The target was a DUF2251 domain-containing protein from Pseudomonas.

Target sequence: MPIYLAAESELTVGQALVLEAPAEEGSFIVVFEDDGDTGYFYALDTAAEDNPIHDALHIYNAADVTDGHKPSMVKIGWAVDHRKAVLLINDFPHAVFDFDAKQGYCRSGFPPQIGKGWSEGGHQWDDAALNLFA

Starting nanobody, numbered sequentially rather than by an antibody scheme: QVQLVESGGGLVQPGGSLRLSCVDSRSILSANFSNWYRQAPGKERELVAALIGRLFRLYADSVKGRFTISRDNAKNTVYLQMRDLKPEDTAVYYCNLIDRDNGEATPWGQGTQVTVSS

In silico complex, binder last:
Amino acid sequence: MPIYLAAESELTVGQALVLEAPAEEGSFIVVFEDDGDTGYFYALDTAAEDNPIHDALHIYNAADVTDGHKPSMVKIGWAVDHRKAVLLINDFPHAVFDFDAKQGYCRSGFPPQIGKGWSEGGHQWDDAALNLFA
Amino acid sequence: QVQLVESGGGLVQPGGSLRLSCVDSRSILSANFSNWYRQAPGKERELVAALIGRLFRLYADSVKGRFTISRDNAKNTVYLQMRDLKPEDTAVYYCNLIDRDNGEATPWGQGTQVTVSS
Repeated sequence: MPIYLAAESELTVGQALVLEAPAEEGSFIVVFEDDGDTGYFYALDTAAEDNPIHDALHIYNAADVTDGHKPSMVKIGWAVDHRKAVLLINDFPHAVFDFDAKQGYCRSGFPPQIGKGWSEGGHQWDDAALNLFA
Repeated sequence: QVQLVESGGGLVQPGGSLRLSCVDSRSILSANFSNWYRQAPGKERELVAALIGRLFRLYADSVKGRFTISRDNAKNTVYLQMRDLKPEDTAVYYCNLIDRDNGEATPWGQGTQVTVSS
């Protein structure tokens, strides 16, 4: 499925950054945050009544990243159906949300399932997730 | 059991301001999502504002530009600053916290009543 670039920013690991990418249609938003300590990718739904957070994916601990002082480029892409999102850092895929399957993928596999009905088998990375954007 | 206490509600004229507070009595949740909800009589509870992680703020369309969510981790307190209040904002306001790493939400508190007289 074709993708479009929804957001991009320069990233220095451990420096505060928020990069939001609402889907152009529907109620889904994805957000990358470096809070100074961790990098996380969140799946949100503005139509949700009780909990706006569907899923959360750990991307890195700032203390563990080598060469983190050098700038990187973080990008968020959406598939044209507005139901799949990818996080790229220096064009490398670090995370995927599939809103149809209700499944998140990240390289660390952390955290365990946080939302009922999302990522019931966990967050383990699967290269097949990239086929969503092929 | 984490128990949240909401406060700061009251009676206010249209156009007025209030600041709501939500205190985590156990002081234990450092990496949380923070949310404010409201429930008017005869209506379902609706999300008003959320602080996702430390930096990203999400607002209901009806309150954008008027309400601000913030968190003071040293005081384990989440705030909702409400400005330019309208009669439609009349409701009981509730907060909760959601643990980022396991998805557990704090139980609902008693809430705090906000009444905007028209």

Every structure and binding outcome here is a computational prediction, and none was measured in an assay.

Our calculations indicated that D101Q, in the binder's CDR3, was neutral toward complex formation. Asp101 had hydrogen-bonded to target Tyr40 and rested against target Phe110. Glutamine kept only the second contact, suggesting that the charge and hydrogen bond contributed little on balance. The starting nanobody remained the working design.

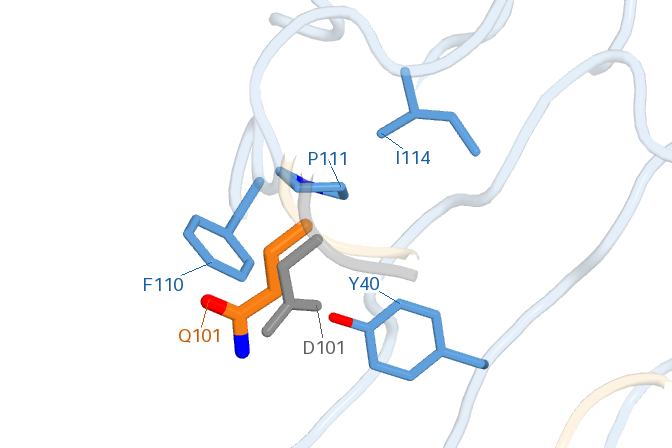
D101Q near target Tyr40 and Phe110, with the old side chain in gray, the new one in orange and target residues in blue. The close-ups each come from a single predicted structure, whose polar contacts are dashed; the discussion ignores those that don't recur across predictions.

For I98V, also in CDR3, the predicted verdict was neutral. Ile98 had only grazed target Asn51 and Ile53, and valine, one carbon smaller, made no lasting contact. There was apparently little to lose here, and the substitution was not kept.

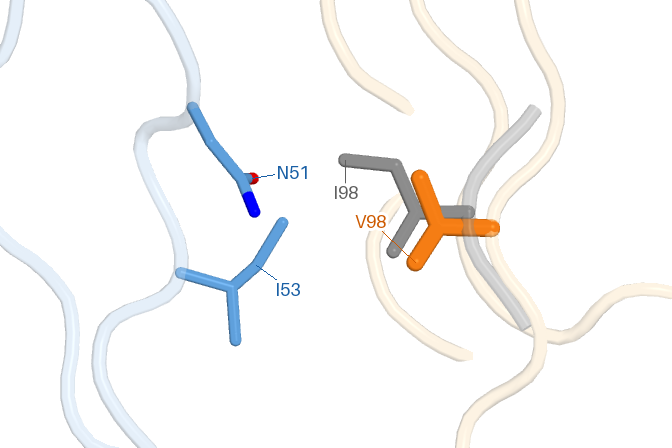
I98V beside target Asn51 and Ile53.

L55A, in CDR2, was expected to leave binding about as it was. Alanine gave up leucine's packing against target Ala16, Val18 and Glu33 but retained the backbone hydrogen bond to Glu33. The main chain may therefore have mattered more than the side chain. Leu55 stayed.

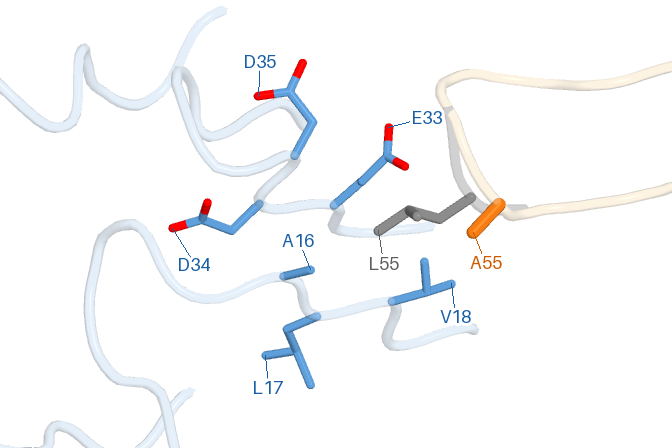
L55A with target Ala16, Val18 and Glu33.

A mutant combining A50W and L55R in CDR2 with I98H and R100W in CDR3 was predicted to underperform the working design by a wide margin. Ala50 had lightly touched target Pro52, while Arg100 had hydrogen-bonded to target Thr38 and Tyr42 and lain against Tyr40 and Tyr42. No reliable complex emerged, so there were no new contacts to inspect. Two bulky tryptophans may have crowded the interface, but no single substitution could be blamed, and all four were dropped.

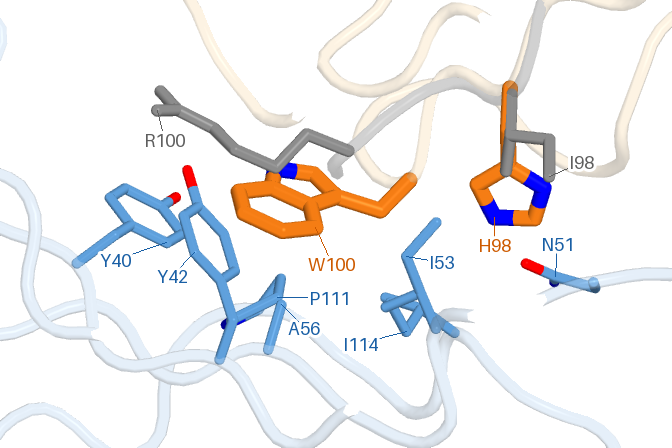
R100W and I98H laid onto the earlier design's pose, near target Tyr40, Tyr42, Asn51 and Ile53.

In this model, L55D, F56Q, I98P and N102W together appeared to leave the binder far worse at binding. Phe56 in CDR2 had sat against target Val18, Glu20, Val31 and Leu44, whereas Asn102 in CDR3 had only brushed target Gln113 and Ile114. The mutant could not be placed with confidence and was discarded. Plausible causes included an aspartate near target Glu33, a polar glutamine on a largely hydrophobic patch and a proline constraining CDR3.

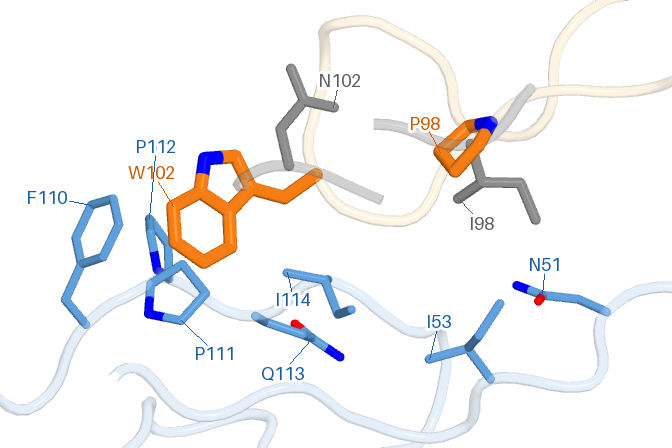
N102W and I98P laid onto the earlier design's pose, near target Asn51, Ile53, Gln113 and Ile114.

Our calculations indicated that R100Y disfavored complex formation. Tyrosine settled against target Ala56 and Pro111, abandoning arginine's hydrogen bonds to target Thr38 and Tyr42. The binder's neighboring Asp101 also lost its contacts. Binder Asn35 and Tyr37 gained contacts along the target loop from Glu49 to Pro52, but these apparently did not compensate, and Arg100 was retained.

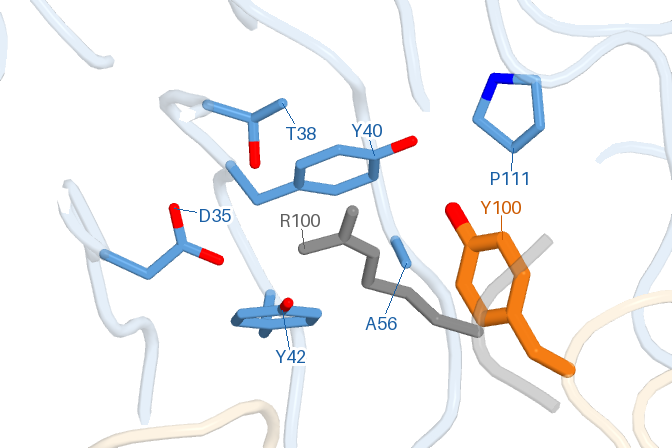
R100Y among target Thr38, Tyr40, Tyr42, Ala56 and Pro111.

For F56L, the computed verdict was a large loss. The modelling found no convincing arrangement for this mutant. Leucine is hydrophobic too, so the target patch around Val18, Val31 and Leu44 probably needed the reach and flat face of an aromatic ring. The working design kept Phe56.

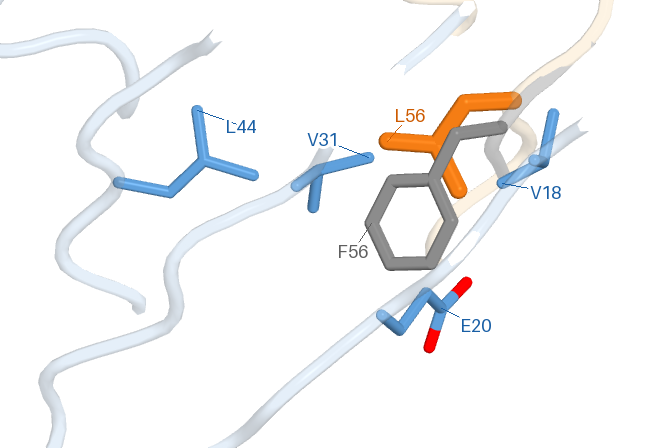
F56L against target Val18, Glu20, Val31 and Leu44.

R100S was expected to weaken binding and was not adopted. Serine made no stable target contact, and binder Asp101 again lost its hydrogen bond to target Tyr40. Elsewhere, a hydrogen bond to the backbone of target Asp50 passed from binder Tyr37 to Asn96. Since both a large and a small replacement fared worse, arginine's length and hydrogen-bonding tip seemed useful in this design.

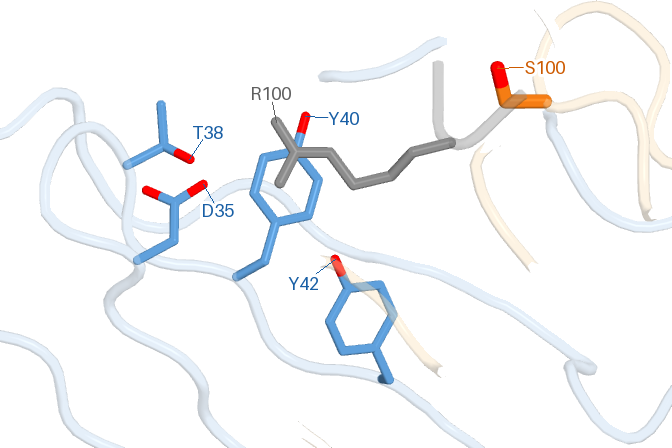
R100S near target Asp35, Thr38, Tyr40 and Tyr42.

With G53Y in CDR2, the binder was predicted to fall far short of the working design. Gly53 had made only glancing contact with target Glu33 and Tyr42, and the mutant yielded no trustworthy complex. Sparse contact does not imply spare room: tyrosine may have clashed, or the loop may have needed backbone angles that glycine adopts most easily. Glycine stayed.

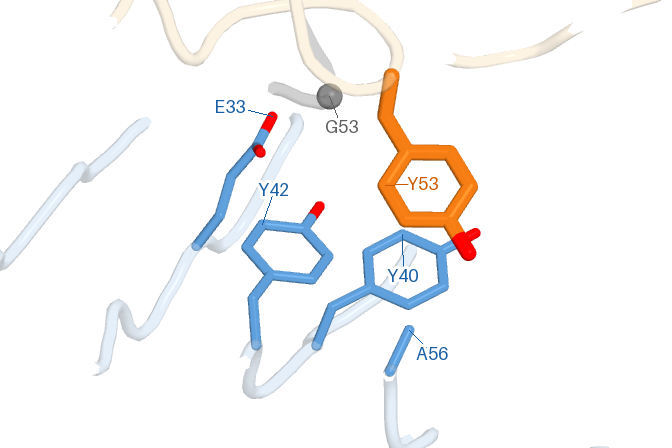
G53Y beside target Glu33, Tyr40 and Tyr42.

In this model, R54K in CDR2 appeared to leave the binder better at binding the target. Lysine preserved the backbone hydrogen bond to target Glu33 and the packing against Asp35, and added salt bridges to target Asp35 and Asp37. Both side chains are positive, so the gain probably came from how the charge was placed against this acidic loop. This mutant became the working design.

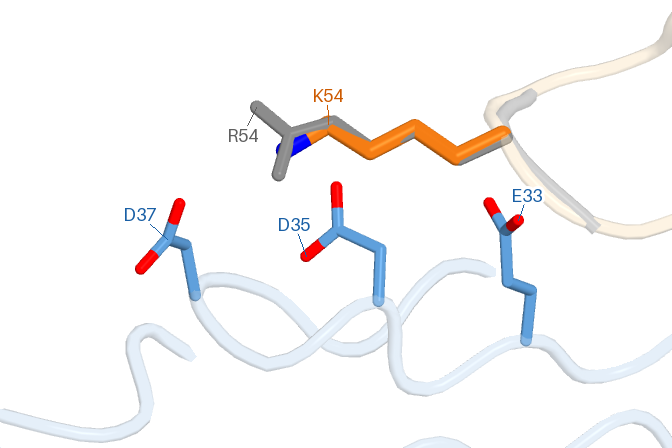
R54K with target Glu33, Asp35 and Asp37.

Our calculations indicated that F56Y favored complex formation. The ring still covered target Val18, Glu20, Val31 and Leu44, and tyrosine added a hydrogen bond to Glu20. Unlike leucine, it kept the aromatic shape, and its hydroxyl seemed to suit the polar edge of the patch. F56Y was carried forward alongside R54K.

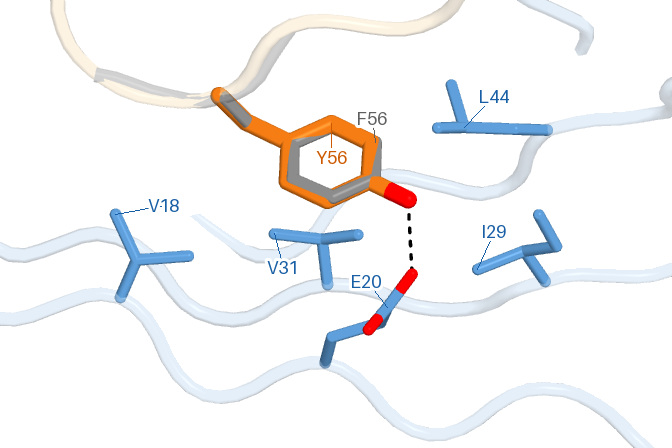
F56Y against target Val18, Glu20, Val31 and Leu44.

For L55T, R100Y, D101N and N102P combined, the predicted verdict was a large loss. In the working design, Arg100 now formed a salt bridge with target Asp35 in addition to its earlier contacts. The mutant had no dependable bound structure and was set aside. R100Y had been unfavorable alone and may have contributed, but its effect could not be separated from the others, including a proline that might have reshaped CDR3.

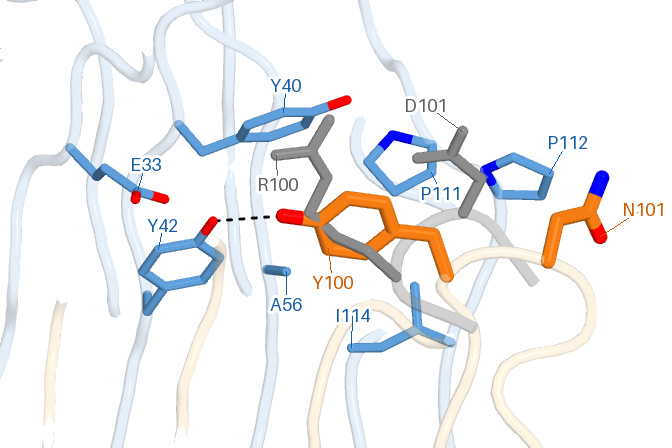
R100Y and D101N near target Tyr40, Tyr42, Ala56 and Pro111.

I98V, made this time on the design carrying Lys54 and Tyr56, was expected to weaken binding. Ile98 now packed against target Asn51, which the shorter valine scarcely reached. That may explain why a previously neutral substitution carried a cost, and it shows how an outcome can depend on the surrounding design. The working design was unchanged.

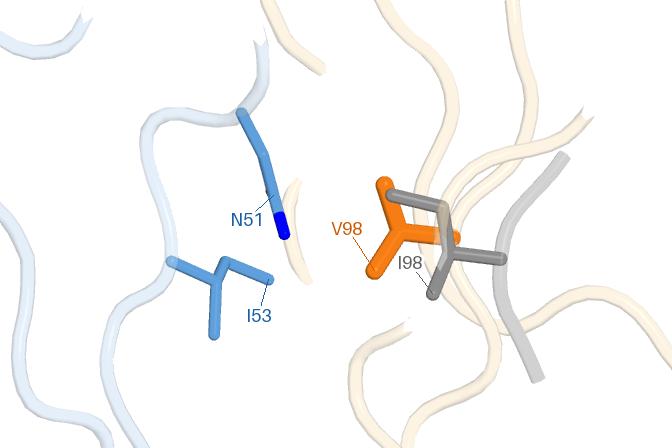
I98V with target Asn51 and Ile53.

A mutant carrying I28T and F33Y in CDR1 with I98V and G103L in CDR3 was predicted to outperform the working design. Gly103 had only skimmed target Ile114, whereas Leu103 packed against target Ile53, Asp55 and Ile114 and made a backbone hydrogen bond to Asn51. Tyr33 kept phenylalanine's contacts with target Tyr42 and Ile53, Val98 maintained the packing against target Asn51, and binder position 28 had no steady contact before or after.

The surrounding interface shifted too. Binder Asn35 met target Pro52, while binder Tyr37 gained contact with target Glu49 and moved its hydrogen bond from the backbone of Asp50 to that of Ala48. Binder Arg100 lost its bond to target Thr38 and its packing against Tyr40. Leucine's added hydrophobic surface offered a plausible explanation for the gain, but no mutant isolated it. All four substitutions entered the working design.

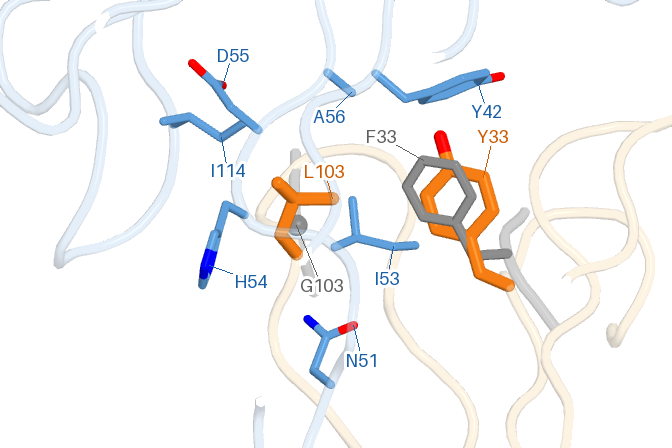
G103L and F33Y among target Tyr42, Asn51, Ile53, Asp55 and Ile114.

In this model, Y33G, I52K, K54G and L103I together appeared to leave the binder far worse at binding. Gly33 lost the ring's contacts with target Tyr42 and Ile53. Lys52, in CDR2, still touched that pair but lost target Leu44 and brought a charge to a hydrophobic surface. Gly54 gave up the salt bridges and the backbone hydrogen bond to target Glu33. Ile103 kept target Asn51 and Asp55 but exchanged Ile53 and Ile114 for His54. Despite new contacts from binder Asn35 and Leu58, these losses probably added up, and the mutant was rejected.

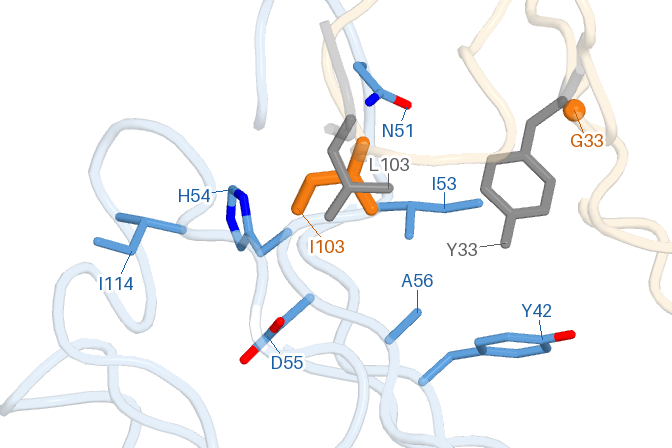
L103I and Y33G near target Tyr42, Ile53, His54, Asp55 and Ile114.

The best design overall carried I28T, F33Y, R54K, F56Y, I98V and G103L. It was predicted to bind far better than the starting nanobody, and its interface was modelled with confidence.

Final sequence: QVQLVESGGGLVQPGGSLRLSCVDSRSTLSANYSNWYRQAPGKERELVAALIGKLYRLYADSVKGRFTISRDNAKNTVYLQMRDLKPEDTAVYYCNLVDRDNLEATPWGQGTQVTVSS

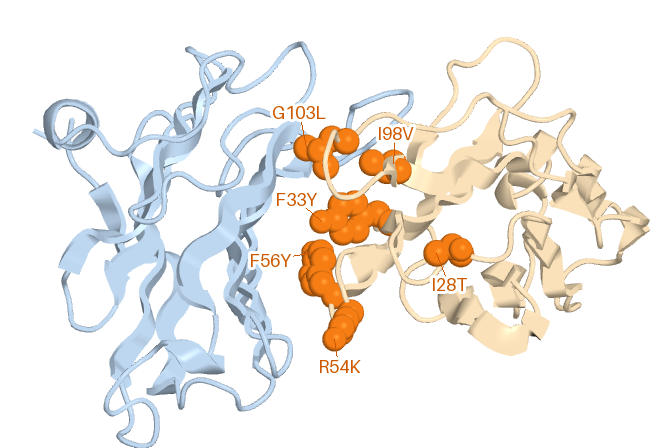
The whole final complex, with the target in pale blue, the binder in pale orange and side chains that differ from the start as orange spheres.

For this target, the predictions most clearly favored two CDR2 residues: a lysine at 54 to pair with target Asp35 and Asp37, and a tyrosine at 56 to cover target Val18, Val31 and Leu44 while bonding to Glu20. With support only from combined substitutions, they also favored an aromatic residue at binder position 33 and a hydrophobic one at 52 over target Tyr42 and Ile53, plus a leucine at 103 reaching target Ile53 and Ile114. The binder's framework Tyr37, Leu47 and Trp108 lined the target loop from Ala48 to Pro52, but were never varied.

Binder positions 55 and 101 tolerated alanine and glutamine respectively, and valine at 98 depended on context. Arginine was preferred at 100 where tested, although it was not among the final design's main contacts. The predictions argued against bulk at binder Gly53, against losing the ring at 56, and against stripping the side chains at 33 and 54 while placing a charge at 52.